# Antibody Fv substitutions at the surface of YoeB

The binder covers a lysine-rich surface of the bacterial endoribonuclease YoeB, made up of one face of a helix, a neighbouring strand and nearby loops. Hydrophobic side chains lie among the charged ones.

Target sequence: MRKIWHDEAWEEYKEWQSKDKKILKKINTLIESIDRNGYSSIGKPEALRGNHAGFYSIRIDKKNRLIFRVADDAIEIAQCGGHYDDK

Starting Fv: VH: QVQLQQSGPRLVRPSQTLSLTCAISGDSITSLAYYWSWIRQSPSRGLEWLGRTDHLAGWDNDYAVSVKSRITVNPDTSRNQFTLQLNSVTPEDTALYYCAREPQWLLRNALPAFDYWGQGTLVTVSS VL: QSALTQPASVSGSPGQSITISCTGTSSDVGSDDYVNWYQQHPDKAPKVLLYEVNKRPSGVSSRFSGSKSGNTASLTISGLQAEDQADYHCSSEDEDDLWVFGGGTKLTVL

Numbering is sequential along each chain. Binder residues are labelled heavy or light, and other residues belong to the target. All structures and effects on binding are computed, not measured.

In the starting model, heavy Asp54 and heavy Asp62 form salt bridges with target Lys22 on the helix. In CDR-H3, heavy Trp105 rests against Lys26, Leu30 and Ile60, and heavy Leu106 against Ile42. Acidic light-chain residues pair with Arg59, Lys62 and Lys63. Each step is made on, and compared with, the baseline: the best design so far.

## 1. Heavy Asp54Ile/heavy Leu106Tyr/light Asp97Gly

This variant is predicted to bind the target about as well as the baseline. The removed aspartates take their salt bridges to Lys22 and Arg59 with them, while heavy Tyr106 keeps the contact with Ile42. Heavy Leu56 settles against Lys25, Lys26 and Thr29, which may compensate. The starting design remains the baseline.

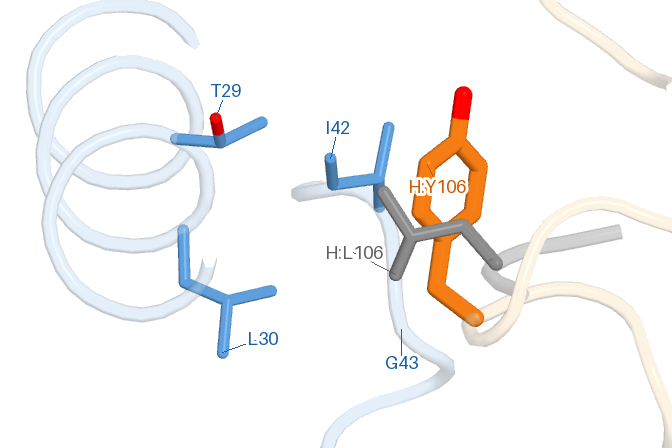
Heavy Leu106Tyr, with the old side chain in gray, the new one in orange, and target Thr29, Leu30, Ile42 and Gly43 in blue. Dashes in these pictures mark polar contacts in a single prediction; the text counts only contacts that most of the models share.

## 2. Heavy Ala33Tyr/light Ser31Val/light Asp96Asn

The computed verdict is affinity-neutral, and the baseline stays. In a shifted pose, heavy Tyr33 of CDR-H1 reaches Ile42 as heavy Leu106 leaves it. Light Val31 trades a hydrogen bond to Lys62 for nonpolar contact, and light Asn96 gives up the salt bridge to Lys63. Gains and losses appear to cancel.

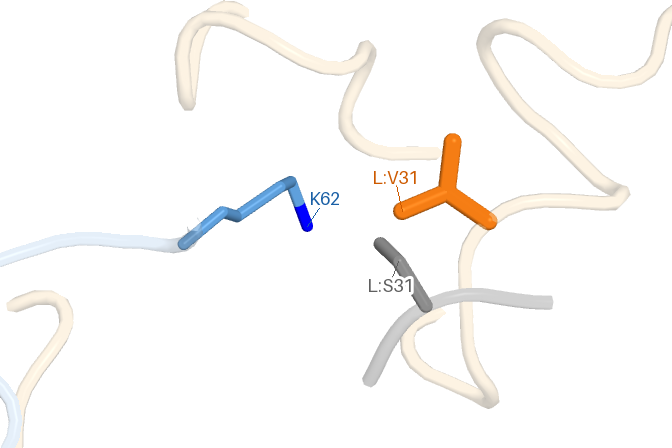
Light Ser31Val beside target Lys62.

## 3. Light Glu95Gln

Introduce light Glu95Gln and the model shows essentially no shift in binding. This CDR-L3 position only grazes Lys62 and Lys63 as either acid or amide, so its charge probably contributes little. The substitution is not kept.

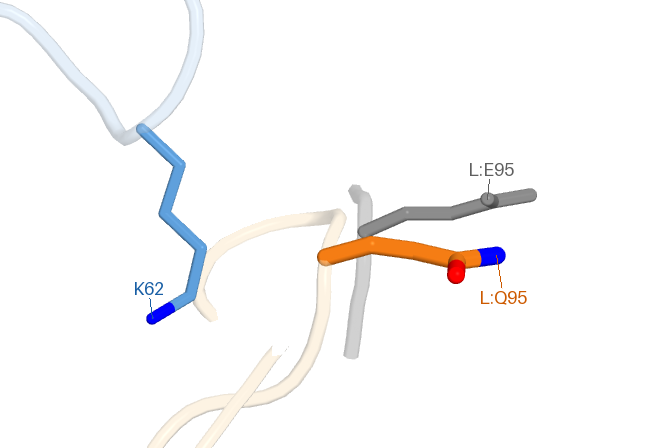
Light Glu95Gln with target Lys62.

## 4. Light Asp97Asn

Light Asp97Asn is expected to leave the strength of the complex about unchanged, and is set aside. The amide loses the salt bridge to Arg59 but also removes a negative charge beside Asp61, plausibly an even trade. The Fv repositions, bringing heavy Leu32 onto Thr29 and Ile42 and taking heavy Trp105 off Lys26 and Leu30.

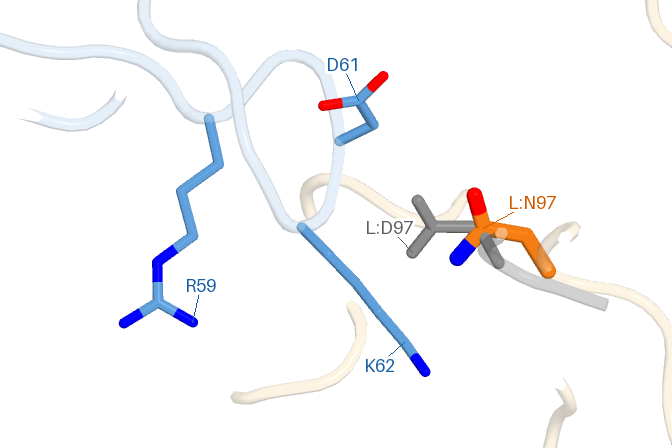
Light Asp97Asn with target Arg59, Asp61 and Lys62.

## 5. Heavy Leu106Met/light Tyr34Asp/light Asp97Lys

On this prediction, the substitutions would make little difference to binding. With its charge reversed, light residue 97 pairs with Asp61 instead of Arg59, but lies near the positive Lys26. Heavy Met106 meets Leu30, Gly43 and Arg59 in an altered pose, and light Asp34 makes no lasting contact. Either charge at light 97 seems to bring both attraction and repulsion. The baseline stands.

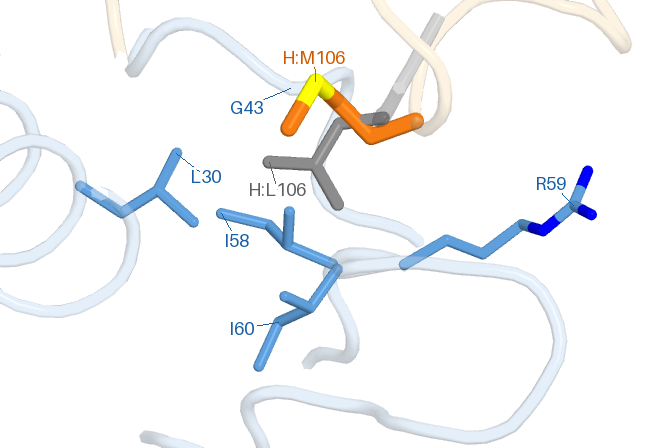
Heavy Leu106Met with target Leu30, Gly43, Ile58, Arg59 and Ile60, the old binder overlaid on the new pose.

## 6. Heavy Leu106Tyr/light Glu95Asp

The variant's modelled binding is about level with the baseline, which is retained. Heavy Tyr106 covers Gly43 as well as Ile42, while light Asp95 remains peripheral. Elsewhere, light Asp97 gains a salt bridge to Lys26, but those from heavy Asp54 to Lys22 and light Asp96 to Lys63 disappear.

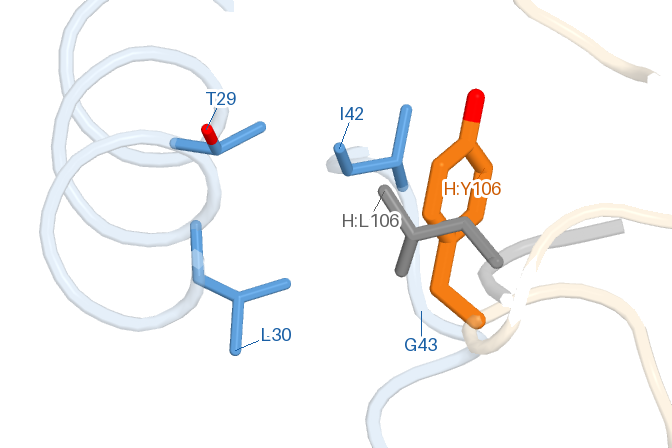
Heavy Leu106Tyr among target Thr29, Leu30, Ile42 and Gly43.

## 7. Heavy Leu56Gln/light Ser31Leu

This pair is predicted to be strongly affinity-reducing and is dropped. In the baseline, heavy Leu56 of CDR-H2 brushes Lys25 and light Ser31 hydrogen-bonds to Lys62. The variant cannot be placed reliably, so its contacts are unknown. Step 2 tolerates valine at light 31, suggesting that the lost hydroxyl is not the whole explanation.

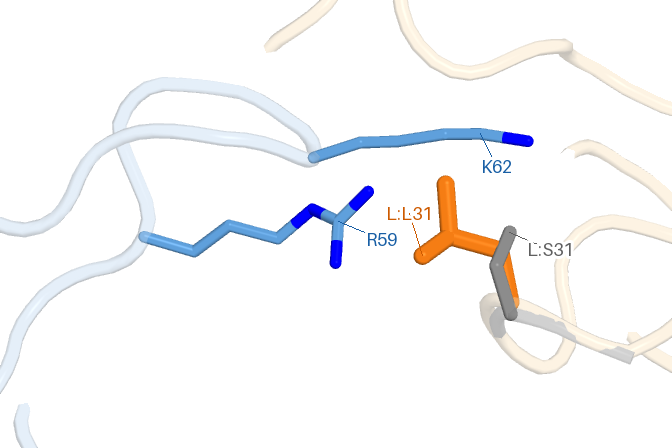
Light Ser31Leu near target Lys62, with the variant superimposed on the baseline pose.

## 8. Heavy Asp54Gln/light Asp32Gln

Make these substitutions and the result is a steep decline in predicted binding. They neutralize acids that pair with Lys22 (heavy Asp54) and with Arg59 and Lys62 (light Asp32), and no dependable pose emerges. Since step 1 tolerates losing heavy Asp54, the CDR-L1 acid is the likelier cause, though it is not tested alone. Neither change is kept.

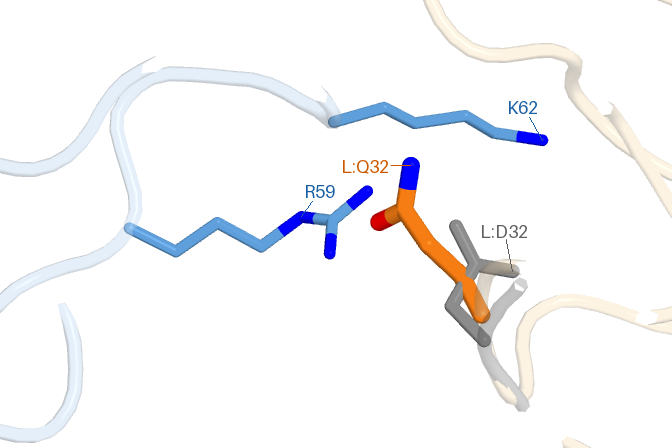
Light Asp32Gln near target Arg59 and Lys62, shown in the baseline pose.

## 9. Heavy Trp105Gln/heavy Pro112Phe

These substitutions are expected to strengthen the complex, and they enter the baseline. Heavy Gln105 leaves the tryptophan's site on Lys26, Leu30 and Ile60 and sits loosely by Arg59, Asp61 and Lys62. The Fv shifts: heavy Leu32 meets Thr29 and Ile42, heavy Tyr35 hydrogen-bonds to Lys26, and CDR-L1 loses hydrogen bonds to Lys62 and its salt bridge to Arg59. Heavy residue 112 has no stable target contact before or after, though replacing proline may reshape CDR-H3. Neither substitution can be credited alone.

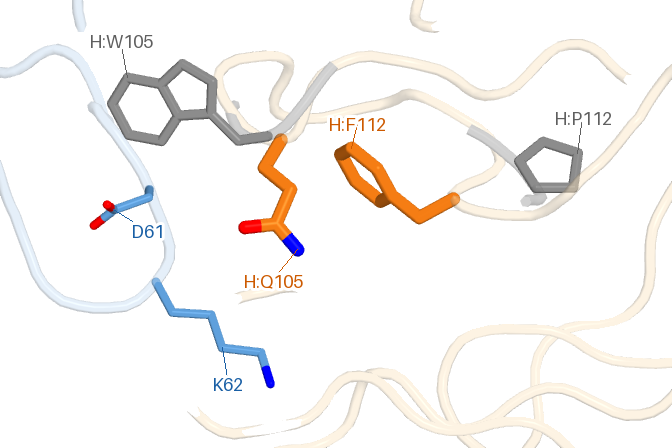
Heavy Trp105Gln/heavy Pro112Phe with target Asp61 and Lys62, the old binder overlaid on the new pose.

## 10. Heavy Ala33Leu

By this calculation, heavy Ala33Leu would make binding stronger, and it is carried forward. The contacts do not explain why. The alanine skims Ile42, the leucine has no persistent target partner, and backbone hydrogen bonds from light Glu93 and light Asp94 to Lys62 are lost.

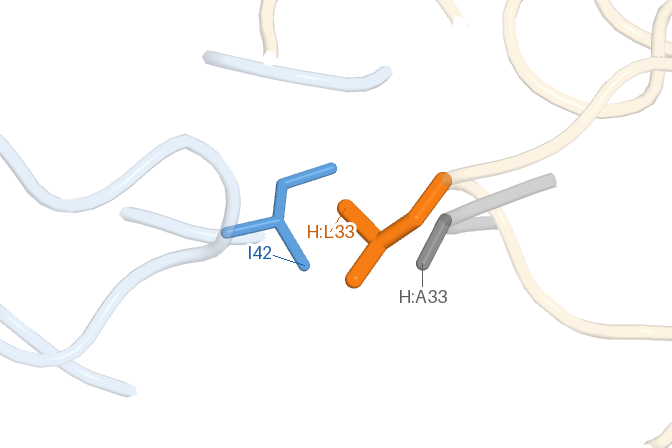
Heavy Ala33Leu with target Ile42.

## 11. Heavy Leu56Gly/heavy Leu106Trp

This variant is predicted to bind far worse and is discarded. In the baseline, heavy Leu56 lies against Lys26 and Thr29, and heavy Leu106 against Gly43 and Arg59. Glycine may leave a gap on the helix while tryptophan crowds its own site, but there is no trustworthy pose to test either idea.

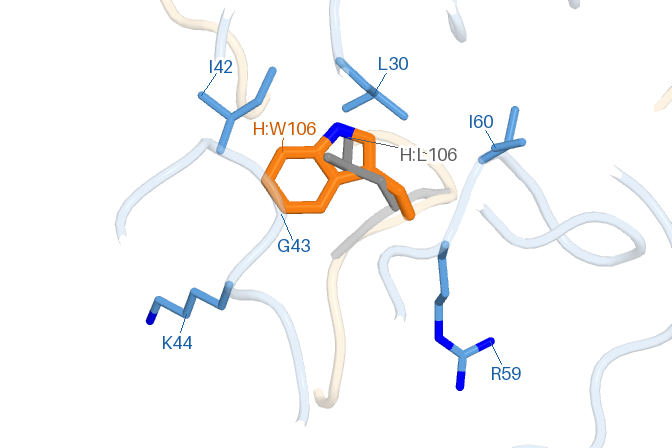
Heavy Leu106Trp placed in the baseline pose, with target residues including Leu30, Ile42, Gly43 and Arg59.

## 12. Heavy Leu56Asp

The prediction classes heavy Leu56Asp as sharply affinity-reducing, so leucine stays. The model finds no convincing placement for the variant. An acid might seem suited to a lysine-rich helix, but the leucine lies along Lys26 and Thr29, whose side chains offer nonpolar carbon surface. This isolated change suggests that the position needs hydrophobic bulk, consistent with steps 7 and 11.

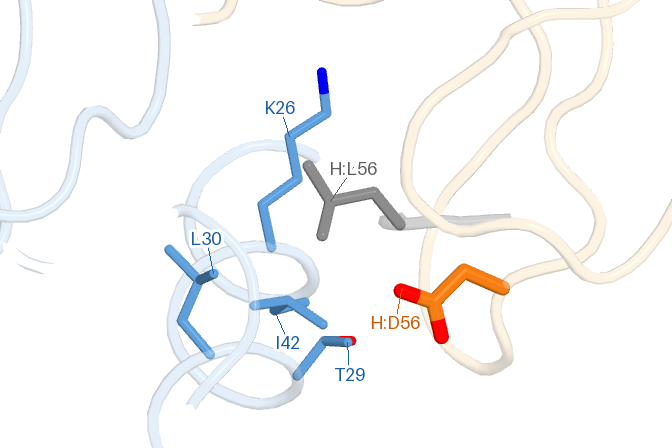
Heavy Leu56Asp with target Lys26, Thr29, Leu30 and Ile42, superimposed on the baseline pose.

## 13. Heavy Ala57Glu/heavy Gln105Glu

Introduce these glutamates and computed binding falls steeply, leaving the baseline in place. Heavy Ala57 sits against Lys26, where a longer side chain may not fit. Heavy Gln105 now contacts Asp61 and Lys62, so an acid there could be repelled by Asp61. Both explanations are tentative, as the variant's pose is unresolved.

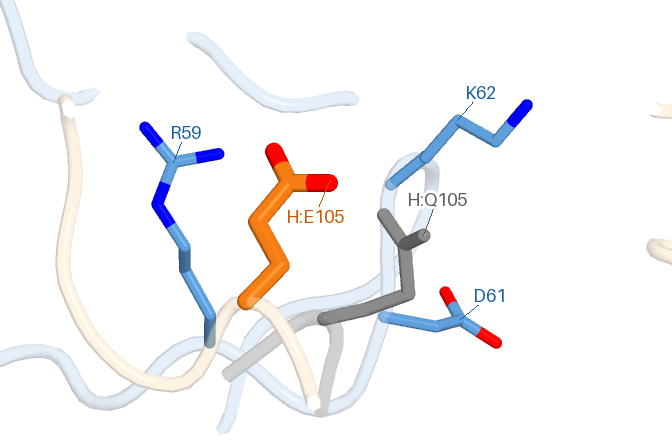
Heavy Gln105Glu with target Arg59, Asp61 and Lys62, shown in the baseline pose.

## 14. Heavy Gln105Gly/heavy Leu106Asp/heavy Leu107Tyr

This CDR-H3 combination is expected to weaken the complex and is not adopted. Heavy Gly105 loses contact with Asp61 and Lys62, and heavy Asp106 leaves Gly43 and Arg59 for glancing contact with Glu46 and Lys87. Heavy Tyr107 gains Gly43 and Lys44, but heavy Arg108 loses its salt bridge to Glu46 and its hydrogen bond to the Ser57 backbone. New light-chain contacts apparently fail to compensate.

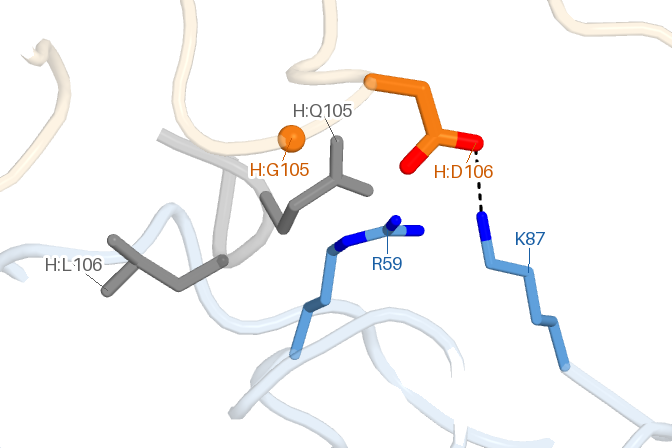
Heavy Gln105Gly/heavy Leu106Asp with target Arg59 and Lys87, the old binder overlaid on the new pose.

## 15. Light Asn54Ser

On this prediction, light Asn54Ser would leave binding much the same. Neither side chain at this CDR-L2 position engages the target, which fits the neutral result. The baseline keeps asparagine.

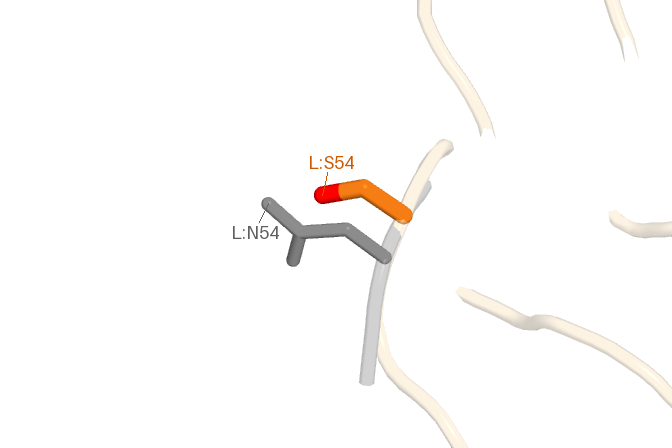
Light Asn54Ser, with no target residue near enough to draw.

## 16. Heavy Leu32Asp/heavy Gln104Gly/heavy Gln105Trp

This variant is predicted to bind the target better and becomes the baseline. The restored heavy Trp105 lies against Arg59, Asp61 and Lys62, a different site from its starting one, where a broad ring can cover long side chains. Heavy Gly104 gives up a faint contact with Lys26 and may help the loop bend. Heavy Asp32 keeps Ile42 but loses Thr29, while heavy Leu56 and heavy Leu106 both reach Leu30. The individual contributions cannot be separated.

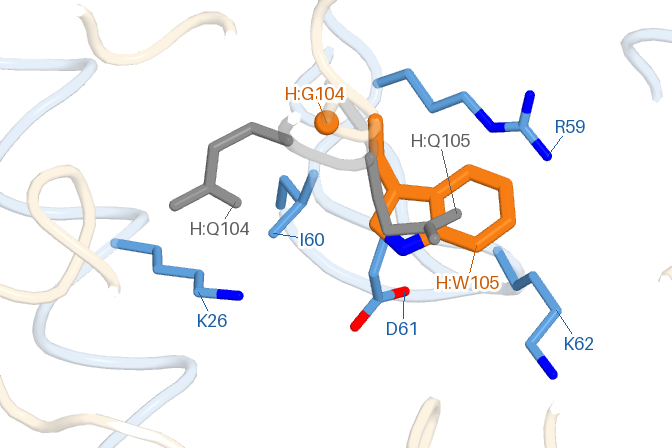
Heavy Gln104Gly/heavy Gln105Trp with target Lys26, Arg59, Ile60, Asp61 and Lys62.

## 17. Heavy Asn61Tyr/heavy Arg108Lys/light Glu95Asp

The computed effect is severely affinity-reducing, with no reliable pose, and the baseline holds. Heavy Arg108 pairs with Glu46 and hydrogen-bonds to the backbones of Lys44 and Ser57. Lysine keeps the charge but probably cannot reproduce the guanidinium group's network. Light Glu95Asp is tolerated in step 6, but the bulk of heavy Tyr61, replacing an asparagine that skirts Lys22, could also contribute.

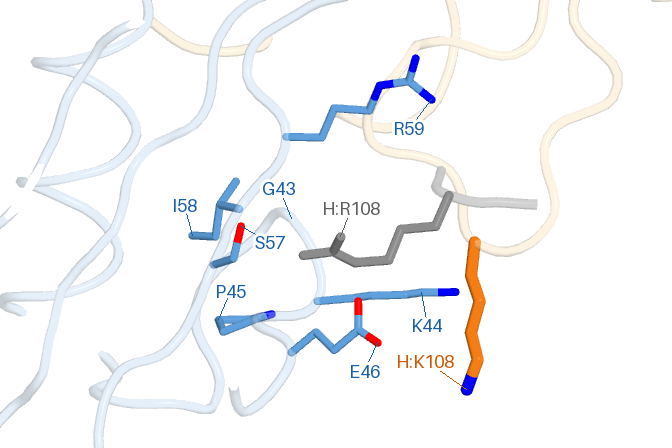
Heavy Arg108Lys placed in the baseline pose, with target residues including Lys44, Glu46 and Ser57.

## The resulting design

The best design comes from step 16. Its predicted binding is far better than the start's, with moderate confidence in the modelled interface. It carries heavy Leu32Asp/heavy Ala33Leu/heavy Gln104Gly/heavy Pro112Phe, with heavy Trp105 restored and the light chain unchanged.

Final Fv: VH: QVQLQQSGPRLVRPSQTLSLTCAISGDSITSDLYYWSWIRQSPSRGLEWLGRTDHLAGWDNDYAVSVKSRITVNPDTSRNQFTLQLNSVTPEDTALYYCAREPGWLLRNALFAFDYWGQGTLVTVSS VL: QSALTQPASVSGSPGQSITISCTGTSSDVGSDDYVNWYQQHPDKAPKVLLYEVNKRPSGVSSRFSGSKSGNTASLTISGLQAEDQADYHCSSEDEDDLWVFGGGTKLTVL

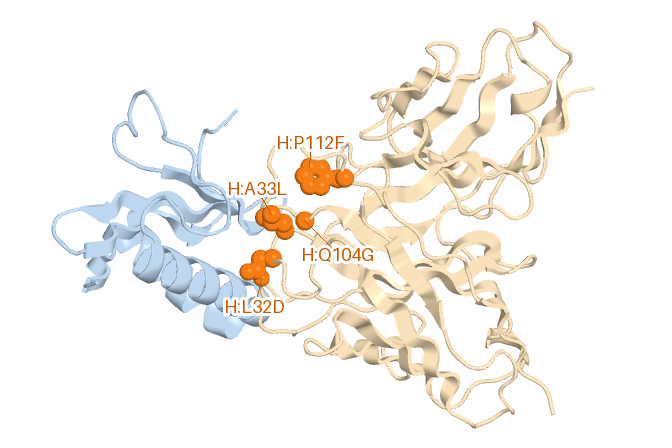
The final complex, with the target pale blue, the binder pale orange and side chains that differ from the start as orange spheres.

## What the predictions favor

The predictions favor nonpolar contacts flanked by well-placed charges. Leucines at heavy 56 and 106 share target Leu30, tryptophan at heavy 105 covers Arg59, Asp61 and Lys62, and arginine at heavy 108 holds Glu46 and nearby backbone. Aspartates at heavy 54, 60 and 62 meet the helix lysines, while light Asp32, light Glu93 and light Asp97 surround Lys62. Positions without steady target contact can matter too, as heavy Leu33 shows, whereas light 95 and 97 appear permissive in the starting design.

Acids are not favored everywhere on this basic surface. The clearest thing to avoid is an acid in place of heavy Leu56. On weaker evidence from combined substitutions, the predictions also disfavor glycine or glutamine there, acids at heavy 105 or 106, tryptophan at heavy 106, neutralizing light Asp32, and exchanging heavy Arg108 for lysine.